# Nanobody swaps against a nuclear transport factor 2 family protein

A lone tryptophan marked the site on this nuclear transport factor 2 family protein, lying in a loop on a surface shared with helices and strands.

Target: MAVTPERIRAVVEQYVELIGRGDADEIAGLYADGASLEDPVGREPLTGREQIRKFYANLAGADISTRLFEVRICGNEAVFHFEVATRAGDASYTVAPIDLMSFDEQGRITSMRAFWSQTDMKVS

Starting nanobody: QVQLQESGGGLVQAGGSLRLSCAVSGIDADDAHVYWYRQAPGKQRELVAIIPFYEITGYADSAKGRFTISRDNTKNTVYLQMDNLKPEDTAVYYCNAFRNGKQYWGQGTQVTVSS

Modelled complex:
């Protein structure tokens, strides 16, 4: 059974909102068992919910705001562009990655690849 | 306990170079965001460079093109290579780690750039 575009969009919107709230357990809960995360693309991928939860826990310890710009959905995949503004301790920085997600039939994320690099990071 | 120890500061002529080190203990440096800050006398502390746990580095405008932050995981140490130094780079340089909502600060190392 194919996951619907409406369900995929809802998961993308939920993901962006949860990043802004910094709840690593809820973010990891969007992923399928054995899912992979490559963030940014070129880094060794993380696999499985425990590694994925730890990744988001490192991000979620900060004061984060997000804004979703655009989403495109084809089949069981989504590409979306959003902004993450982070204040971590006294440091402030902003990245607007473009993410590619794949989904299973239940609407869980099976693969996430985030496209961004140093030139995309704005340090304030 | 988490501890950060800076070293490598000193007196250097304008146009010269220095390499600062931040030795990290109590946590793995690749499991934290590590920052270099500086504070000149009478000025607010300012961010210079960041190396997040995922290794994509960032720089304040004043540091771009002249400073390079890096990490050696085998030594659990973060470096700040400072090239083409200017008198306005004179400051105390601080290493900072951010992990799980907590900040850890080193004691700082003085950098003085003479004209």
């Amino acid at each position: 059974m194919a996951v619907t575009p409406e369900r995929i969009r809802a998961v993308v919107e939920q993901y962006v909102e949860l990043i802004g709230r910094g709840d690593a357990d809820e973010i990891a809960g969007l992923y399928a068992d054995g899912a992979s995360l490559e963030d940014p693309v070129g880094r060794e991928p993380l696999t499985g919910r425990e590694q994925i939860r730890k990744f988001y826990a490192n991000l979620a310890g900060a004061d984060i705001s997000t804004r979703l710009f655009e989403v495109r959905i084809c089949g069981n995949e989504a590409v979306f562009h959003f902004e993450v503004a982070t204040r971590a301790g006294d440091a402030s920085y902003t990245v607007a990655p473009i993410d590619l997600m794949s989904f299973d039939e239940q609407g869980r994320i099976t693969s996430m690849r985030a496209f961004w690099s140093q030139t995309d990071m704005k340090v304030s | 306990q988490v501890q950060l120890q800076e070293s490598g500061g000193g007196l250097v002529q304008a146009g010269g170079s220095l390499r600062l080190s931040c030795a990290v203990s109590g946590i793995d440096a690749d499991d934290a965001h590590v920052y270099w800050y500086r504070q000149a006398p009478g000025k607010q502390r300012e961010l210079v460079a960041i190396i997040p746990f995922y290794e994509i580095t960032g720089y304040a405008d004043s540091a771009k093109g002249r400073f390079t932050i890096s990490r050696d995981n085998t030594k659990n140490t973060v470096y700040l290579q400072m090239d083409n130094l200017k008198p306005e780079d004179t400051a105390v340089y601080y290493c900072n780690a951010f992990r799980n909502g907590k900040q850890y600060w080193g004691q700082g190392t003085q950098v003085t750039v003479s004209s």

Every structure, gain, loss and tie below was a computational estimate, not a measurement. Numbering ran sequentially along each chain, without an antibody scheme. Each variant was built on and compared with the template, the best design so far.

## Lysine in place of His33, proline in place of Phe53, lysine in place of Arg99

Binder His33 (CDR1) grazed target Asn58 and Tyr93, while binder Phe53 (CDR2) rested against the target's helical Phe55 and Asn58. Binder Arg99 (CDR3) had no lasting partner. Scoring these swaps suggested poorer predicted binding.

Binder Lys33 hydrogen-bonded to target Tyr93, but binder Pro53 missed target Phe55, and CDR3 lost contacts. The missing aromatic ring was one plausible cost.

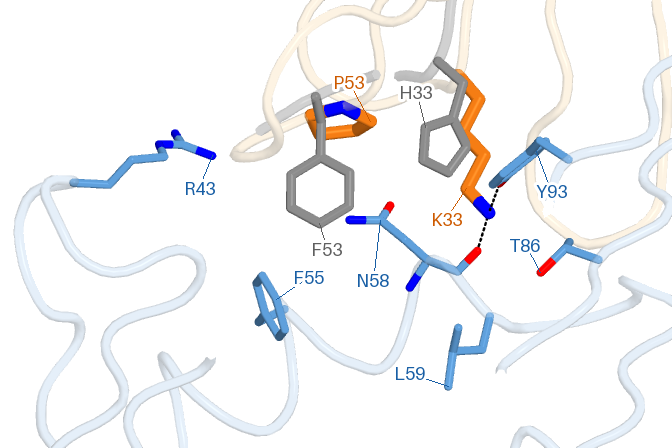
The binder's Lys33 and Pro53 swaps, with old side chains gray, new ones orange, and target residues including Phe55, Asn58 and Tyr93 blue. These views use one predicted model apiece and draw its polar contacts as dashes; the discussion ignores those that don't recur across predictions.

## Asparagine in place of His33, isoleucine in place of Thr57, lysine in place of Arg99

Binder Thr57 (CDR2) hydrogen-bonded to target Gln118, whereas the other two positions touched little or nothing. Once the swaps were introduced, the modelled interaction weakened.

All three replacements only skimmed the target, and CDR3 lost contacts with target Gly89 and Asp90. Isoleucine lacked threonine's bonding hydroxyl, which may have contributed.

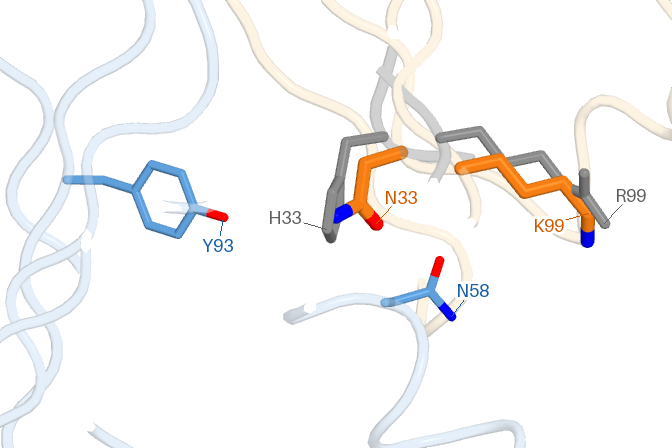
The binder's Asn33 and Lys99 swaps with target Asn58 and Tyr93.

## Phenylalanine in place of Tyr59

Binder Tyr59 (CDR2) brushed target Gln118 and Val123. With phenylalanine present, the binder's hold was predicted to stay about the same, and the template stood.

The new ring leaned on target Gln118, and the hydroxyl appeared dispensable.

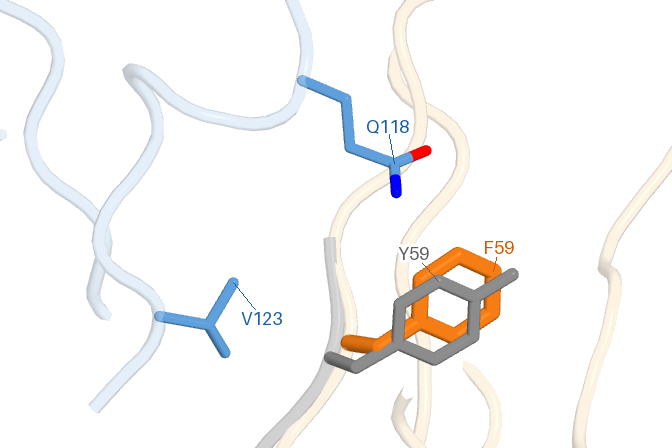
The binder's Phe59 swap with target Gln118 and Val123.

## Phenylalanine in place of Gly58 and Tyr59, histidine in place of Gly101

Binder Gly58 (CDR2) grazed target Met121 and Val123, its neighbor brushed target Gln118 and Val123, and binder Gly101 (CDR3) skimmed target Gly61. Scoring suggested poorer predicted binding.

Binder Phe58 settled against target Met121 and Val123, and binder His101 met target Gly61 and Ala62, adding a backbone hydrogen bond. Losses elsewhere, including binder Thr57's hydrogen bond, possibly outweighed these gains.

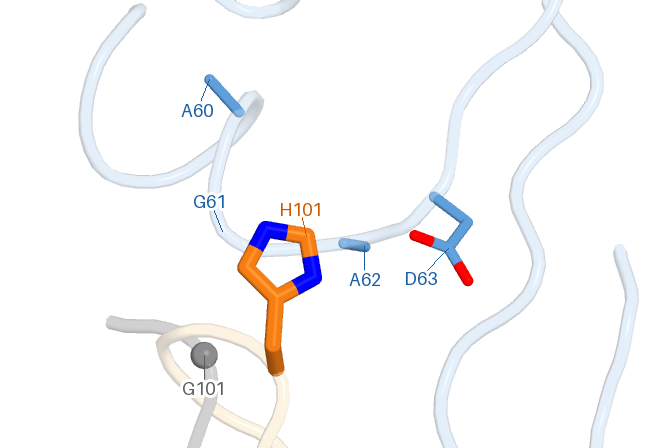
The binder's His101 swap with target Ala60 through Asp63.

## Aspartate in place of Tyr35

Binder Tyr35 (CDR1) hydrogen-bonded to the target's Ala88 backbone and lay against its Ala91. Once aspartate was introduced, the computed interaction strengthened, and this variant became the template.

Aspartate scarcely reached target Ala91. However, binder His33 now pressed on target Ala88 and Tyr93, and binder Ile50 on target Val123, so the shorter side chain may have let its neighbors approach.

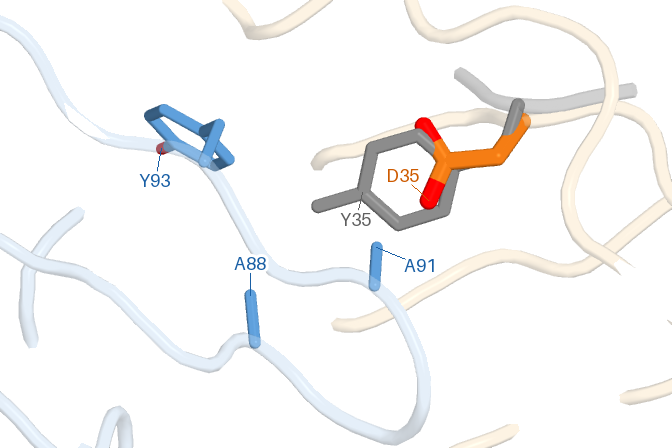
The binder's Asp35 swap with target Ala88, Ala91 and Tyr93.

## Tryptophan in place of Gly101

Binder Gly101 lightly touched target Ala60 and Gly61. With tryptophan present, the hold was predicted to loosen greatly.

The binder could not be placed reliably, leaving its contacts unknown. This position perhaps needed glycine's smallness or backbone freedom.

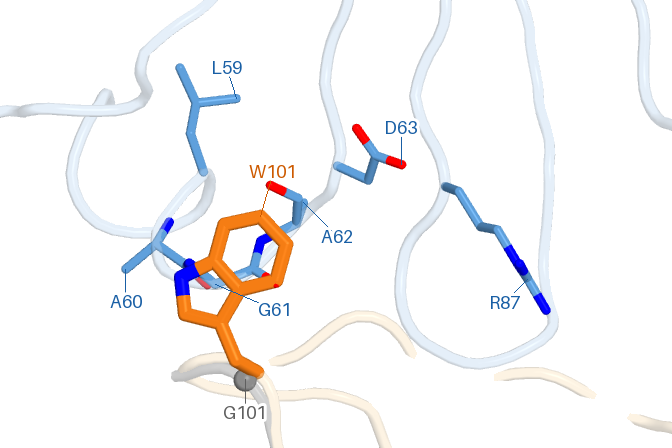
The binder's Trp101 swap, laid onto the template's pose, with target Leu59 through Asp63 and Arg87.

## Valine in place of Ile50 and Thr57, asparagine in place of Pro52

In CDR2, binder Ile50 sat against target Tyr93, Met121 and Val123, and binder Pro52 grazed the first two. Binder Thr57 hydrogen-bonded to target Gln118 through backbone and side chain. Scoring suggested much poorer predicted binding.

Binder Val50 kept only faint contact, Asn52 had no stable partner, and Val57 met target Gln118 without hydrogen bonds. Reduced hydrophobic reach and lost polar pairing were both plausible causes.

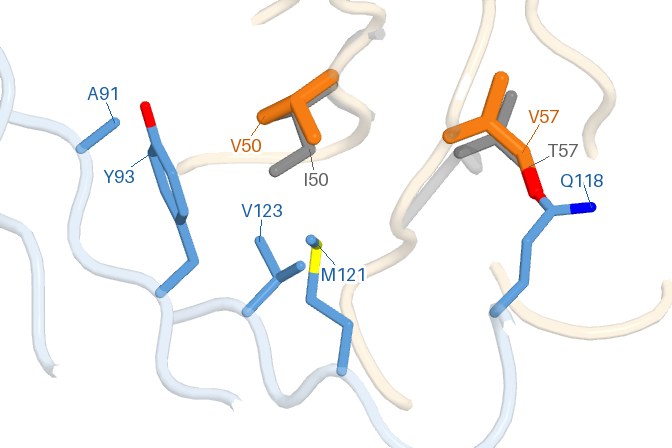
The binder's Val50 and Val57 swaps with target Tyr93, Gln118, Met121 and Val123.

## Tyrosine in place of Phe98

Binder Phe98 (CDR3) lay across target Gly61, Ala62, Ala88 and Gly89. Once tyrosine was introduced, the modelled interaction weakened.

The ring kept only target Ala88 and Gly89. Such small residues leave backbone exposed for a ring to cover, and the added hydroxyl seemingly disturbed that fit in this template.

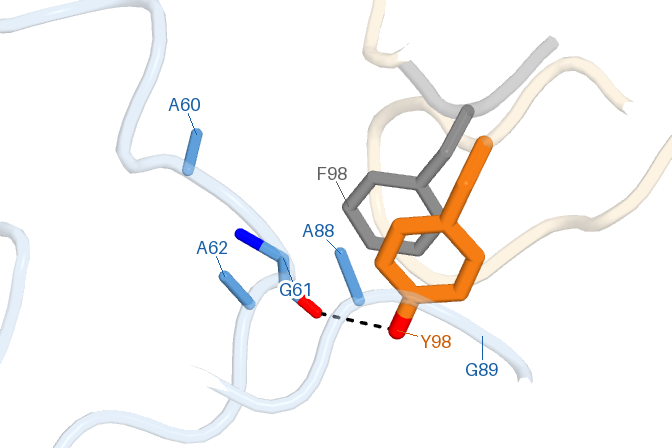
The binder's Tyr98 swap with target Gly61, Ala62, Ala88 and Gly89.

## Tyrosine in place of Asp35 and Phe98, leucine in place of Pro52

Binder Asp35 grazed target Ala91, binder Pro52 brushed target Tyr93 and Met121, and binder Phe98 covered its glycine and alanine patch. With all three swaps present, the hold was predicted to tighten, and they were carried forward.

Binder Tyr35 regained target Ala91, binder Leu52 pressed on target Tyr93, and binder Tyr98 now hydrogen-bonded to the target's Gly61 backbone. Each tyrosine had fared worse in a single-swap comparison, so leucine's hydrophobic contact or cooperation among the swaps probably mattered, though neither was isolated.

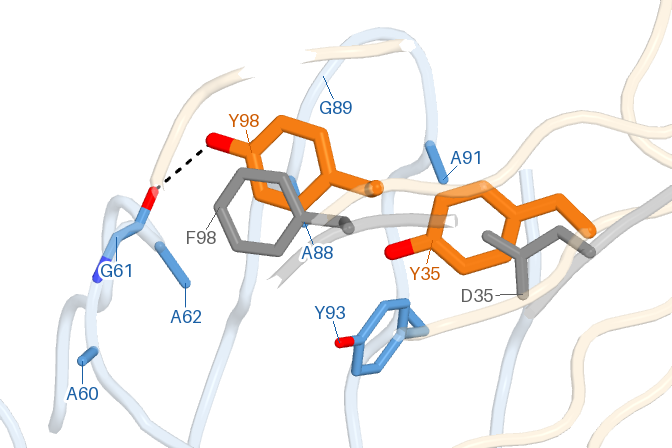
The binder's Tyr98 and Tyr35 swaps with target Gly61, Ala88, Ala91 and Tyr93.

## Serine in place of Gly58

Binder Gly58 skimmed target Gln118, Met121 and Val123. Scoring serine suggested far poorer predicted binding.

Serine met target Met121, but binder Ile50 lost that partner. Despite some gains, other binder residues lost contacts with target Ser124 and Gly89. Even a small side chain apparently crowded this spot.

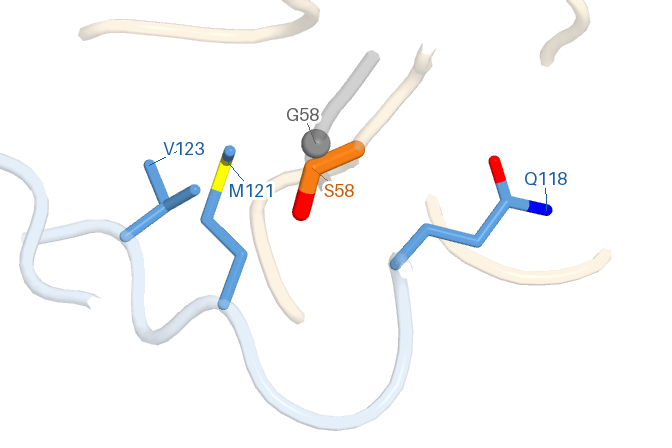
The binder's Ser58 swap with target Gln118, Met121 and Val123.

## Histidine in place of Tyr98

Binder Tyr98 bonded to the target's Gly61 backbone and covered its Ala88 and Gly89. Once histidine was introduced, the computed interaction weakened sharply.

Histidine merely grazed target Ala88, and the binder shifted position. The smaller, more polar ring probably could not span the two target segments.

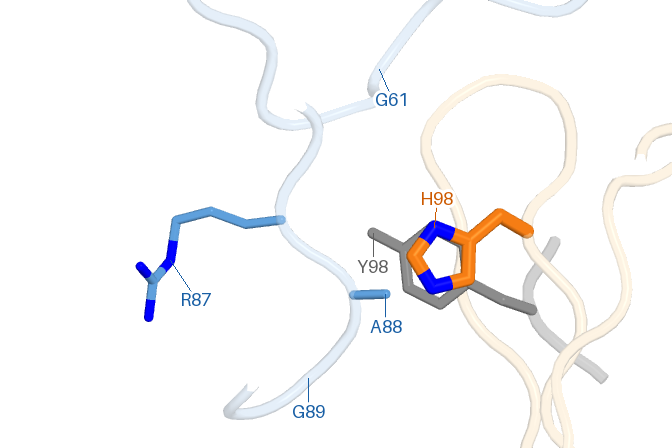
The binder's His98 swap with target Gly61, Ala88 and Gly89.

## Leucine in place of Tyr35, tryptophan in place of Tyr54, isoleucine in place of Thr57

Binder Tyr35 rested on target Ala91, and binder Tyr54 (CDR2) on target Arg43, Leu46 and Phe55. Binder Thr57 brushed target Gln118 and Met121. With these swaps present, the hold was expected to loosen greatly.

Leucine and isoleucine made only glancing contact, while tryptophan kept target Phe55 but traded target Arg43 and Leu46 for Leu59. The larger ring may have fitted poorly, although no swap was tested alone.

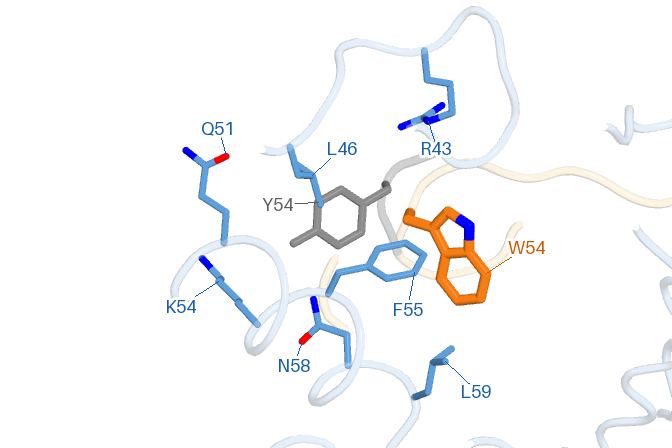
The binder's Trp54 swap with target Arg43, Leu46, Phe55 and Leu59.

## Tryptophan in place of Phe53, serine in place of Tyr54, lysine in place of Thr57

Binder Phe53 leaned on target Asn58, binder Tyr54 spanned target Arg43, Leu46 and Phe55, and binder Thr57 grazed target Gln118 and Met121. Scoring suggested much poorer predicted binding.

Tryptophan moved to target Phe55, while serine and lysine made backbone hydrogen bonds to target Arg43 and Gln118, respectively. Those bonds probably could not replace the tyrosine ring's hydrophobic coverage.

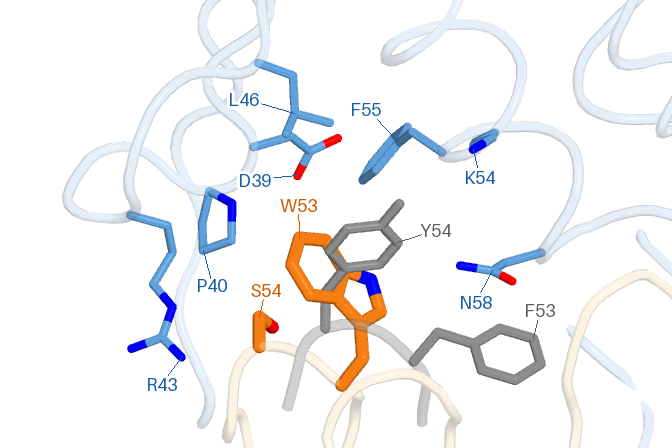
The binder's Ser54 and Trp53 swaps with target Arg43, Leu46, Phe55 and Asn58.

## Tryptophan in place of Leu52 and Tyr59, arginine in place of Gly58

Binder Leu52 and Tyr59 lay against target Tyr93 and Gln118, respectively, and binder Gly58 skimmed target Gln118, Met121 and Val123. Once the swaps were introduced, the modelled interaction weakened severely.

No trustworthy arrangement of the complex emerged. Three enlargements in CDR2 may have exceeded the available room.

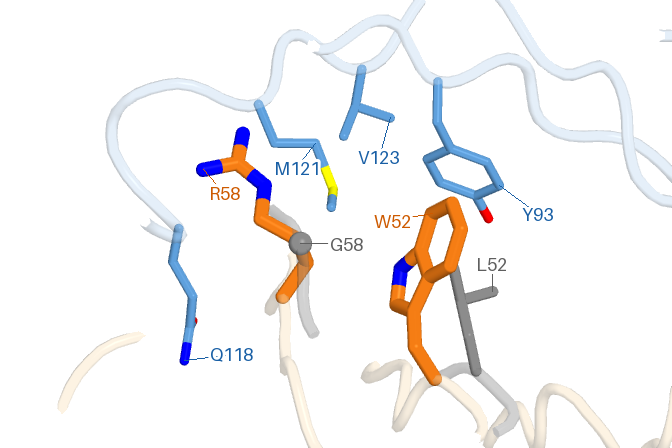
The binder's Arg58 and Trp52 swaps with target Tyr93, Gln118, Met121 and Val123.

## Threonine in place of Ile50, phenylalanine in place of Tyr54, arginine in place of Gly101

Binder Ile50 covered target Tyr93, Met121 and Val123, binder Tyr54 met target Arg43, Leu46 and Phe55, and binder Gly101 brushed target Gly61. With these swaps present, the hold was predicted to loosen greatly.

The binder shifted. Phenylalanine contacted target Arg43, Phe55 and Trp116, and arginine reached target Gly61, but threonine only grazed target Met121 and Val123. As with valine, shortening binder Ile50 was a plausible but unisolated cost.

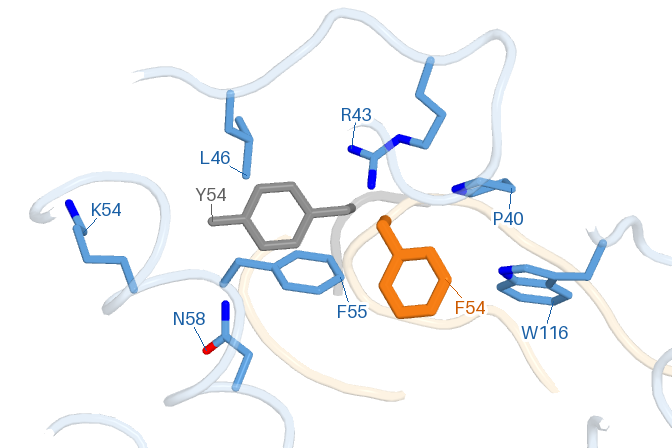
The binder's Phe54 swap with target Arg43, Leu46, Phe55 and Trp116.

## Asparagine in place of His33

Binder His33 hydrogen-bonded to target Tyr93 in this template. Scoring asparagine suggested better predicted binding, and the swap was kept.

Asparagine preserved that bond, while binder Tyr35 regained its bond to the target's Ala88 backbone and binder Phe53 regained target Phe55. The compact amide perhaps gave its neighbors room. Its earlier setback may have reflected the accompanying swaps or the different template.

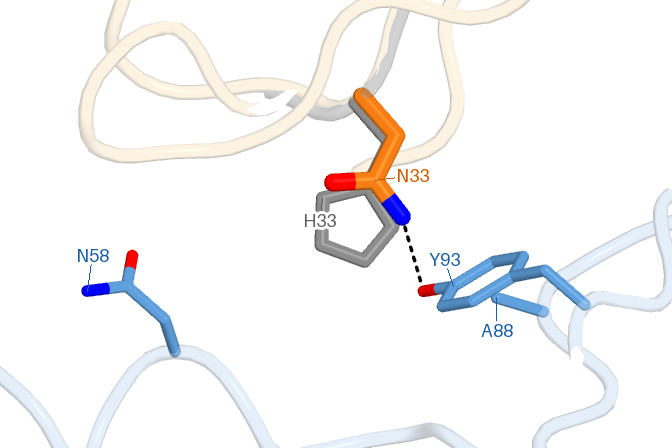
The binder's Asn33 swap with target Asn58, Ala88 and Tyr93.

## Lysine in place of Asp28, methionine in place of Val34, aspartate in place of Glu55

Binder Asp28 and Val34 (CDR1) had no persistent target partner, and binder Glu55 (CDR2) grazed target Arg43. Once the swaps were introduced, the computed interaction strengthened, giving a new template.

None of the replacements engaged the target consistently, so the contacts did not explain the gain.

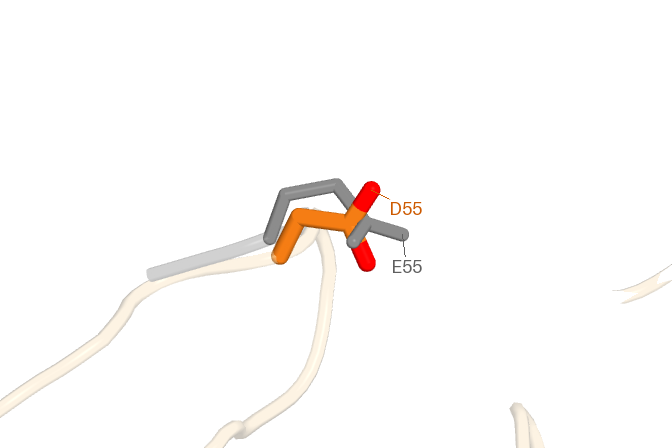
The binder's Asp55 swap, with no target residue near enough to draw.

## Tyrosine in place of Phe53

Binder Phe53 rested against target Phe55 and Asn58. With tyrosine present, the hold was predicted to remain about the same, and the template stayed.

The ring kept both partners, suggesting that the hydroxyl was tolerated but added little.

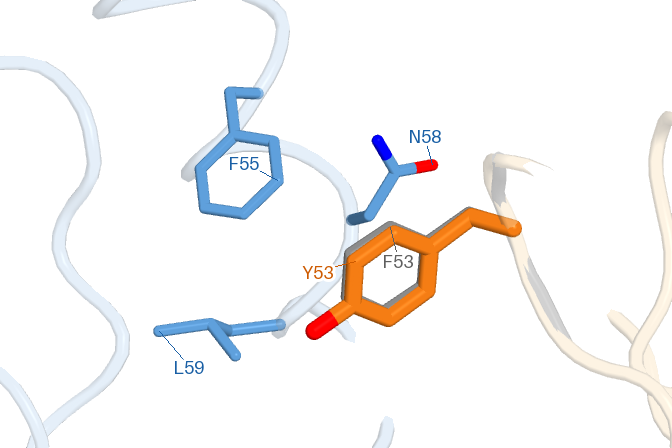
The binder's Tyr53 swap with target Phe55, Asn58 and Leu59.

## The final design and the target's preferences

The best design carried Lys28, Asn33, Met34, Leu52, Asp55 and Tyr98. Its predicted binding was far better than the start's, and its interface was modelled with confidence.

Final nanobody: QVQLQESGGGLVQAGGSLRLSCAVSGIKADDANMYWYRQAPGKQRELVAIILFYDITGYADSAKGRFTISRDNTKNTVYLQMDNLKPEDTAVYYCNAYRNGKQYWGQGTQVTVSS

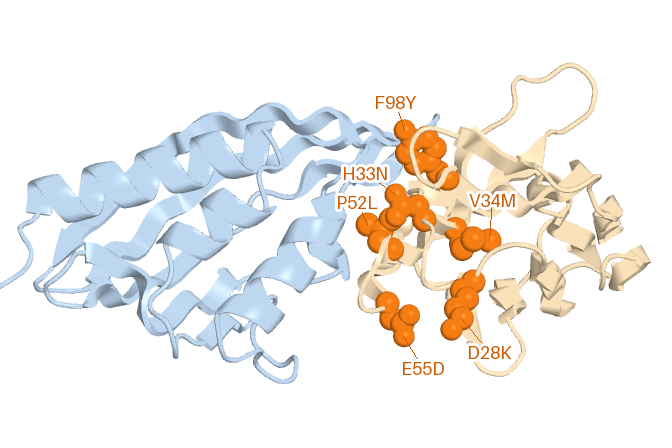
The final complex, with the target pale blue, the binder pale orange, and side chains differing from the start as orange spheres.

The predictions favored substantial aliphatic side chains at binder positions 50 and 52 against target Tyr93, with compact, polar binder Asn33 nearby. They favored phenylalanine or tyrosine at binder position 53 against target Phe55 and Asn58, and binder Tyr54 across target Arg43, Leu46 and Phe55. Binder position 98 called for a ring spanning target Gly61 and Ala88, with tyrosine favored only alongside binder Leu52 and Tyr35. Binder position 35 itself also accepted aspartate in an earlier template.

Binder Ile56 against target Trp116 and binder Thr57 bonded to target Gln118 supported the modelled interface. So did the binder's Tyr37, Leu47 and Gln103 around target Gly89 through Ala91, and its Arg45 in a salt bridge with target Asp90.

The predictions disfavored replacing binder Gly58 or Gly101, or putting histidine at binder position 98. On the weaker evidence of combined swaps, they also disfavored shortening binder Ile50, replacing binder Thr57, or removing the aromatic rings at binder positions 53 and 54.